# Fitting an antibody to 2-phospho-L-lactate guanylyltransferase

An arginine projects from a loop of the target, 2-phospho-L-lactate guanylyltransferase, and lies between the VH and VL domains of an antibody Fv. Every structure and binding outcome here is a computed prediction, and none comes from an assay.

Target: MQATSYTYDPETRSGSVLLDDGTPVEFDAAAFDAGGLRLLRPGQRVRIETEGAGGSLRITLVTLQTL

Starting antibody: VH: EVQLVESGGGVVQPGRSLRLSCAASEFTFKGSHMHWVRQAPGKGLEWVALIRYRGDVKYYADSVKGRFTISRDNSKNTLYLQMNSLRAEDTAVYYCAREGRIDKDTGYYMDVWGQGTTVTVSS VL: EIVMTQSPAFMSATPGDKVNISCKASQDVDIDVNWYQQKPGEAAIFIIQEASKLAPGISPRFSGSGYGTDFTLTINNIESEDAAYYFCLQTLFVSDTFGGGTKVEIK

Numbering is sequential along each chain. Antibody residues carry VH or VL, and unprefixed residues belong to the target. Each step alters the parent, the best design so far.

The arginine, R38, initially forms salt bridges with VH E99 and VL D96. CDR-H2 faces P10, E11 and R13, CDR-L3 runs along G36 and L37, and acidic VL residues surround R41.

## Step 1

What do VL V94I and VL D96G, both in CDR-L3, do?

Result: Predicted binding is about the same, so the parent stays. The larger isoleucine adds contact with L37, while glycine gives up the salt bridge to R38. Either that bridge matters little or new contacts offset its loss.

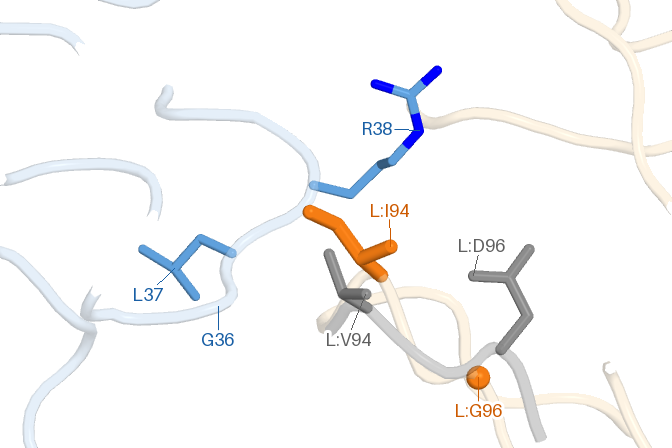
VL V94I and VL D96G beside G36, L37 and R38, with old side chains gray, new ones orange and target residues blue. These views use one predicted model apiece and draw its polar contacts as dashes; some don't hold up in repeat predictions, and the text doesn't count them.

## Step 2

How does VH Y53R in CDR-H2 fare with VH E99L in CDR-H3?

Result: Predicted binding is far weaker, and both swaps are dropped. Tyrosine hydrogen-bonds to E11 in the parent, and glutamate pairs with R38. The variant cannot be placed reliably, but leucine's inability to balance arginine's charge is a plausible cause.

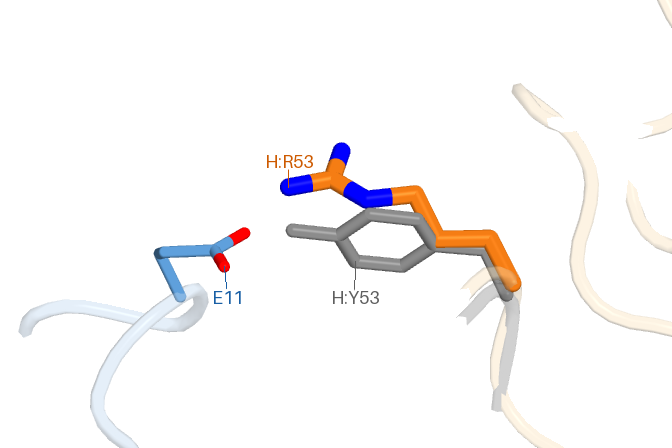
VH Y53R near E11, with the variant overlaid on the parent's pose.

## Step 3

What follows from VH R52S and VH R54G in CDR-H2?

Result: The pair weakens predicted binding and is discarded. VH R52 hydrogen-bonds to the backbone of P10 and E11, and VH R54 bridges to E11. Their small replacements make no lasting contact, and VH Y53 also loses E11, suggesting that this loop needs reach.

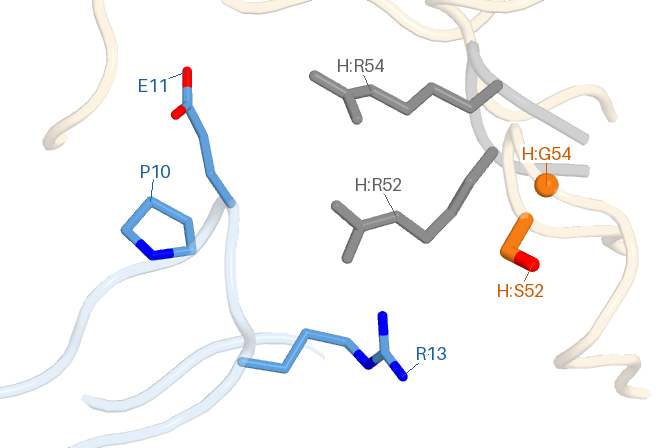
VH R52S and VH R54G with P10, E11 and R13.

## Step 4

What if VH E99L comes with VL F93Y in CDR-L3?

Result: Binding is predicted to be much weaker, and the parent stands. Phenylalanine rests against L37 in the parent, but the variant's placement is too uncertain to read. Suspicion falls on the swap shared with step 2, which removes an acid from R38, though neither step isolates it.

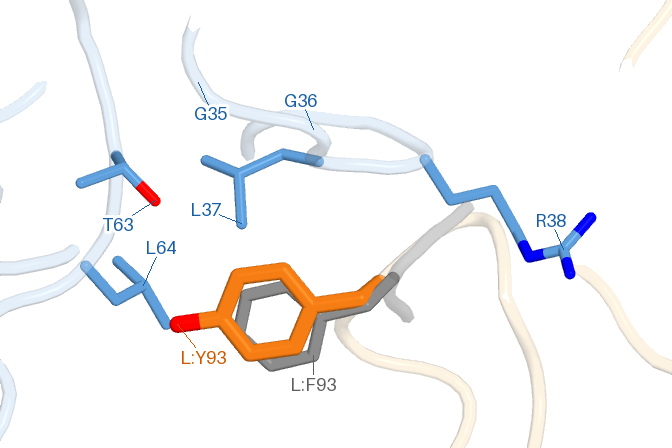
VL F93Y among G36, L37, R38 and L64.

## Step 5

How does VH G107Y in CDR-H3 affect the design?

Result: Predicted binding weakens, so glycine stays. Tyrosine lies against L39 and R41, which glycine only grazes, while VH K104 loses contact with P10. These contacts do not clearly explain the decline.

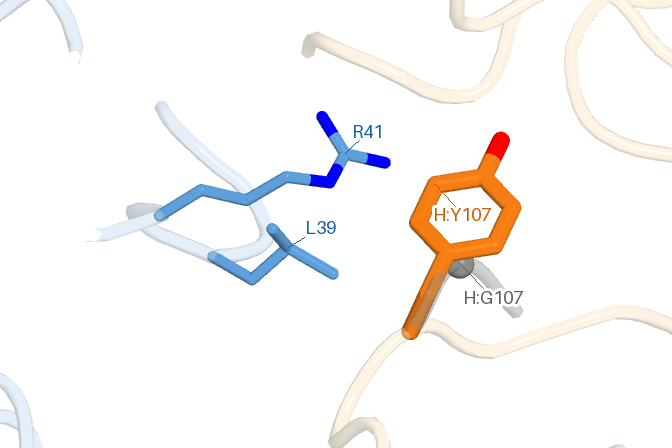
VH G107Y beside L39 and R41.

## Step 6

What does VL V94Q do in CDR-L3?

Result: Predicted binding is stronger, and this becomes the parent. Glutamine keeps valine's backbone hydrogen bond to G36 and adds hydrogen bonds to the backbone of D33 and L37. Its longer, amide-tipped side chain probably satisfies polar groups that valine cannot.

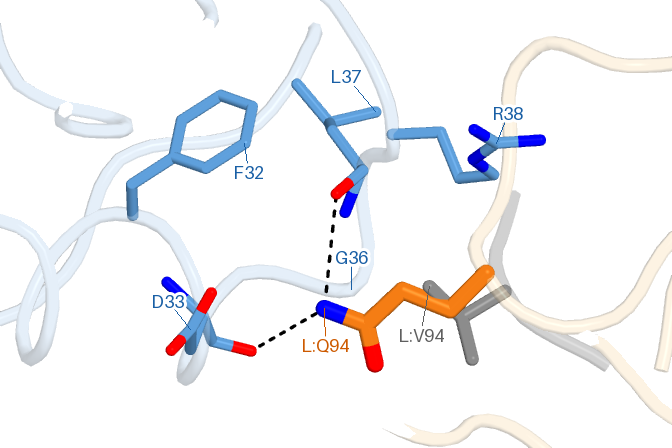
VL V94Q with F32, D33, G36, L37 and R38.

## Step 7

How do VH Y53K and VH V57L in CDR-H2 compare with the parent?

Result: Together they strengthen predicted binding, and both carry forward. Lysine replaces tyrosine's hydrogen bond to E11 with a salt bridge, and leucine settles against R13, which valine hardly reaches. Charge pairing, added packing or both could be responsible.

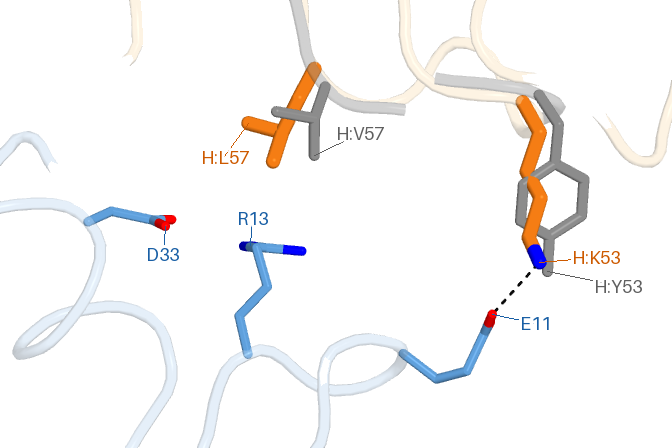
VH Y53K and VH V57L near E11, R13 and D33.

## Step 8

What is the effect of VL L92Y in CDR-L3?

Result: Weaker predicted binding leaves leucine in place. Tyrosine retains the contacts with L37, R38 and L64, reaches L39 and hydrogen-bonds to Q44. However, VH D105 loses its backbone hydrogen bond to R41. Accommodating the hydroxyl may cost more than the new contacts return.

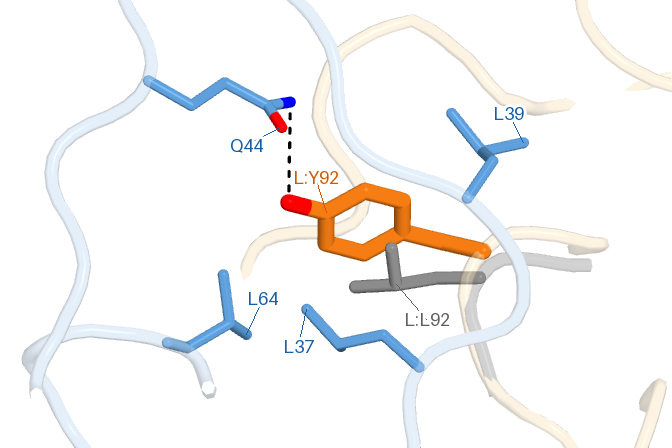
VL L92Y among L37, L39, Q44 and L64.

## Step 9

What happens when VH L57V joins the CDR-L1 swaps VL I31T and VL D32N?

Result: The variant is predicted to bind more weakly and is set aside. Valine largely lets go of R13, threonine only brushes R41, and asparagine turns the R41 salt bridge into a hydrogen bond. Any of these losses could contribute.

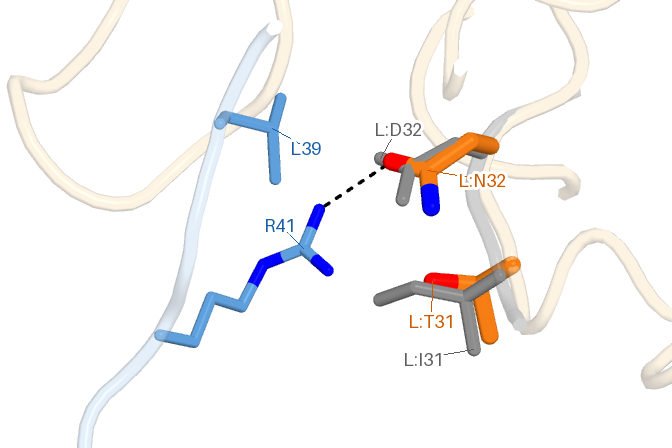
VL D32N and VL I31T beside L39 and R41.

## Step 10

How do VH D105G and VH T106S in CDR-H3 fare alongside VL Q94V?

Result: Predicted binding is weaker, and none is kept. Valine forfeits glutamine's hydrogen bonds to D33 and L37, reversing step 6, which probably explains part of the decline. Glycine also loses the backbone bond to R41, and serine gives up threonine's faint contacts.

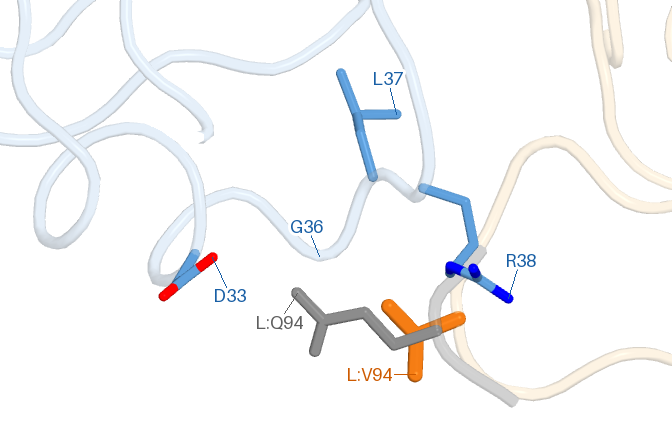
VL Q94V with D33, G36, L37 and R38.

## Step 11

What comes of pairing VH G107E with VL D32Q?

Result: Predicted binding holds roughly level, and the parent remains. The glutamate finds no stable partner, and glutamine leans on L39 instead of bridging to R41. A salt bridge from VL D96 to R38 reappears and may compensate.

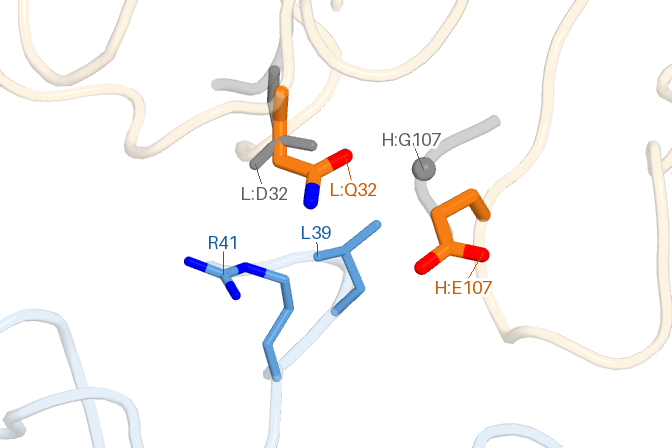
VL D32Q and VH G107E near L39 and R41.

## Step 12

What do VH I102D in CDR-H3, VL D30Q in CDR-L1 and VL L92F in CDR-L3 do together?

Result: Stronger predicted binding makes this the new parent. Glutamine gives up a salt bridge to R41, keeps the hydrogen bond to Q44 and gains contact with L64. Phenylalanine preserves leucine's contacts, offering hydrophobic L37 and L64 a ring without tyrosine's hydroxyl. VH position 102 has no persistent contact before or after. No single swap can be credited.

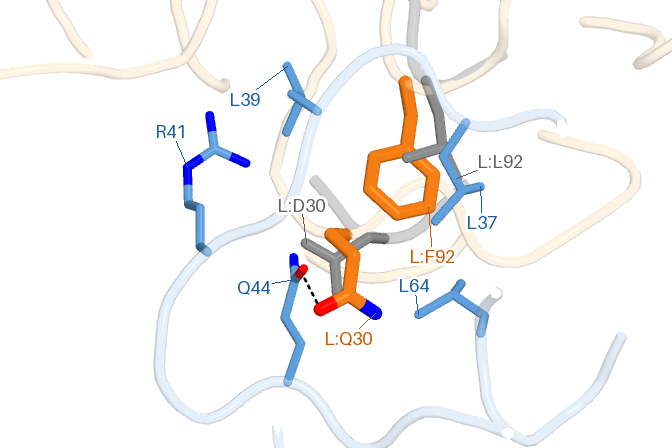
VL L92F and VL D30Q among L37, L39, R41, Q44 and L64.

## Step 13

How does the design respond to VH Y108L in CDR-H3 with VL D32G?

Result: Predicted binding becomes far weaker, and both are rejected. Leucine still touches R38 but cannot supply tyrosine's hydrogen bond, while glycine loses the R41 salt bridge and the L39 contact. Since step 11 tolerates losing that bridge, the missing tyrosine or the gap left by glycine may matter more.

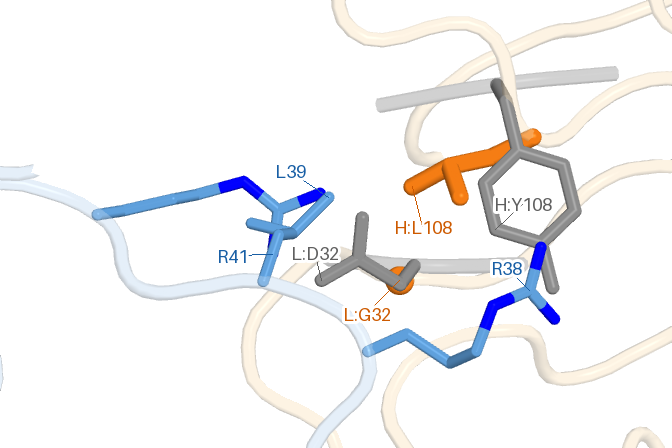
VH Y108L and VL D32G with R38, L39 and R41.

## Step 14

What about VH R101Q and VH T106S in CDR-H3, combined with VL Q94T?

Result: There is little change in predicted binding, so the parent is retained. Both VH positions have scant target contact before and after. Threonine keeps the G36 backbone bond and touches R38 but loses the bonds to D33 and L37. The contacts leave unclear why that loss is tolerated.

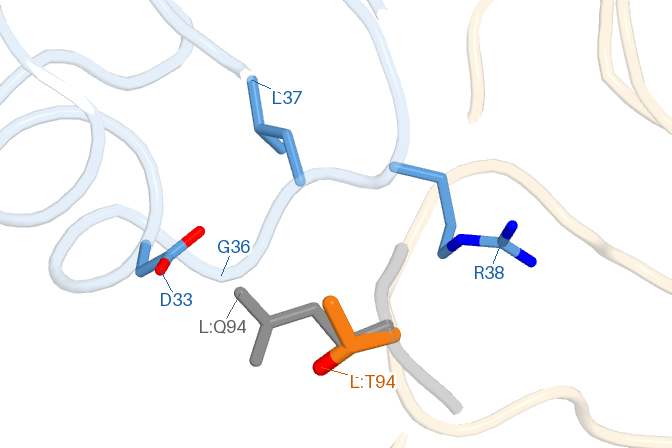
VL Q94T beside D33, G36, L37 and R38.

## Step 15

Where do VH E99D and VH R101K lead when joined by VL D28F in CDR-L1?

Result: Much weaker binding is predicted, and the parent stays. Aspartate keeps glutamate's charge but is one carbon shorter, and the salt bridge to R38 disappears. VH position 101 still has no stable contact, and VL position 28 touches L64 either way. Lost reach is therefore the likeliest cause, though it is not tested alone.

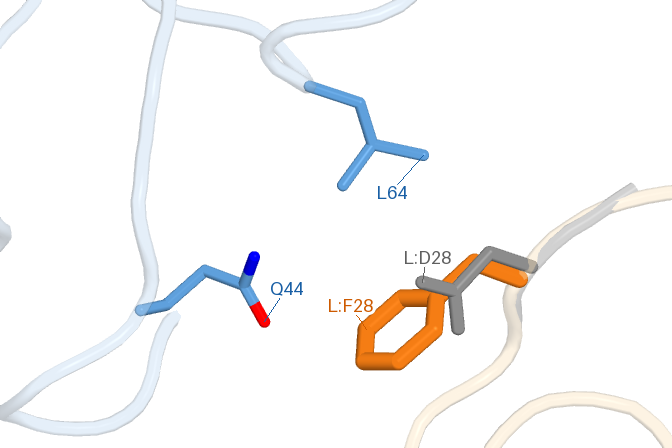
VL D28F near Q44 and L64.

## Step 16

What does VH T106S do together with VL E50G in CDR-L2?

Result: Predicted binding grows stronger, and both swaps are kept. Serine, like threonine, only skims R41, and glycine removes a salt bridge to it. The contacts do not account for the gain.

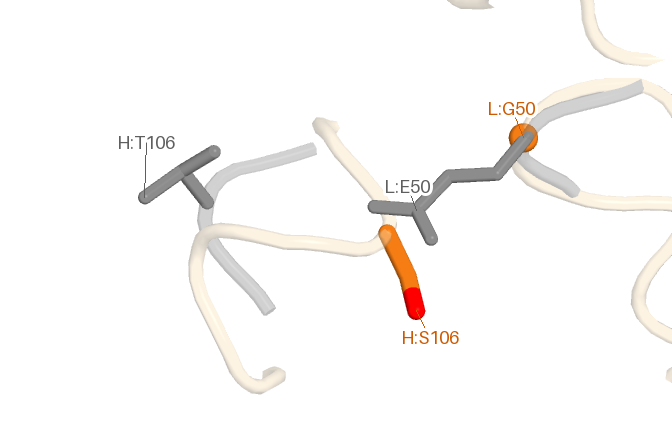
VH T106S and VL E50G, with the parent overlaid on the new pose and no target residue near enough to draw.

## The resulting design

Step 16 gives the best design overall, with far stronger predicted binding than the start and a confidently modelled interface. It carries Y53K, V57L, I102D and T106S in VH, and D30Q, E50G, L92F and V94Q in VL.

Final antibody: VH: EVQLVESGGGVVQPGRSLRLSCAASEFTFKGSHMHWVRQAPGKGLEWVALIRKRGDLKYYADSVKGRFTISRDNSKNTLYLQMNSLRAEDTAVYYCAREGRDDKDSGYYMDVWGQGTTVTVSS VL: EIVMTQSPAFMSATPGDKVNISCKASQDVQIDVNWYQQKPGEAAIFIIQGASKLAPGISPRFSGSGYGTDFTLTINNIESEDAAYYFCLQTFFQSDTFGGGTKVEIK

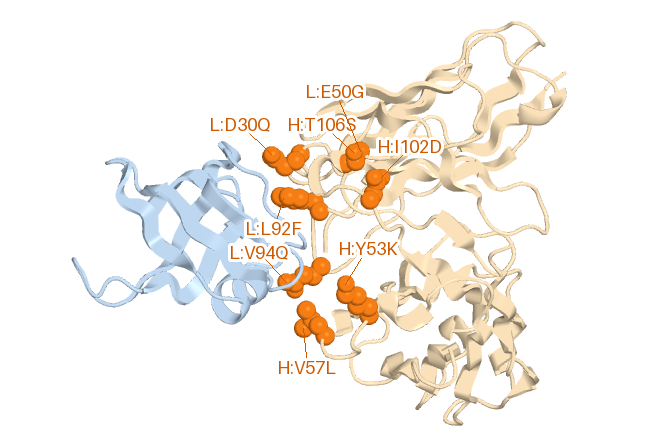
The final complex, with the target pale blue, the antibody pale orange and side chains that differ from the start as orange spheres.

## What this target wants

The predictions favor enclosing R38 with a long acidic side chain, VH E99, and a hydrogen-bonding aromatic, VH Y108. Every variant that replaces either has far weaker predicted binding, although each also carries other swaps.

Along D33, G36 and L37, they favor glutamine over valine at VL position 94, with threonine tolerated in combination. L37 and L64 suit leucine or phenylalanine at VL position 92. Near E11 and R13, the preference is for long CDR-H2 side chains, basic at VH positions 52 to 54 and hydrophobic at VH position 57. R41 keeps VL I31, VL D32 and the VH D105 backbone as partners but does not appear to need every surrounding acid.

The predictions argue against trimming both CDR-H2 arginines and against tyrosine at VH position 107 or VL position 92, where extra contacts come with weaker predicted binding.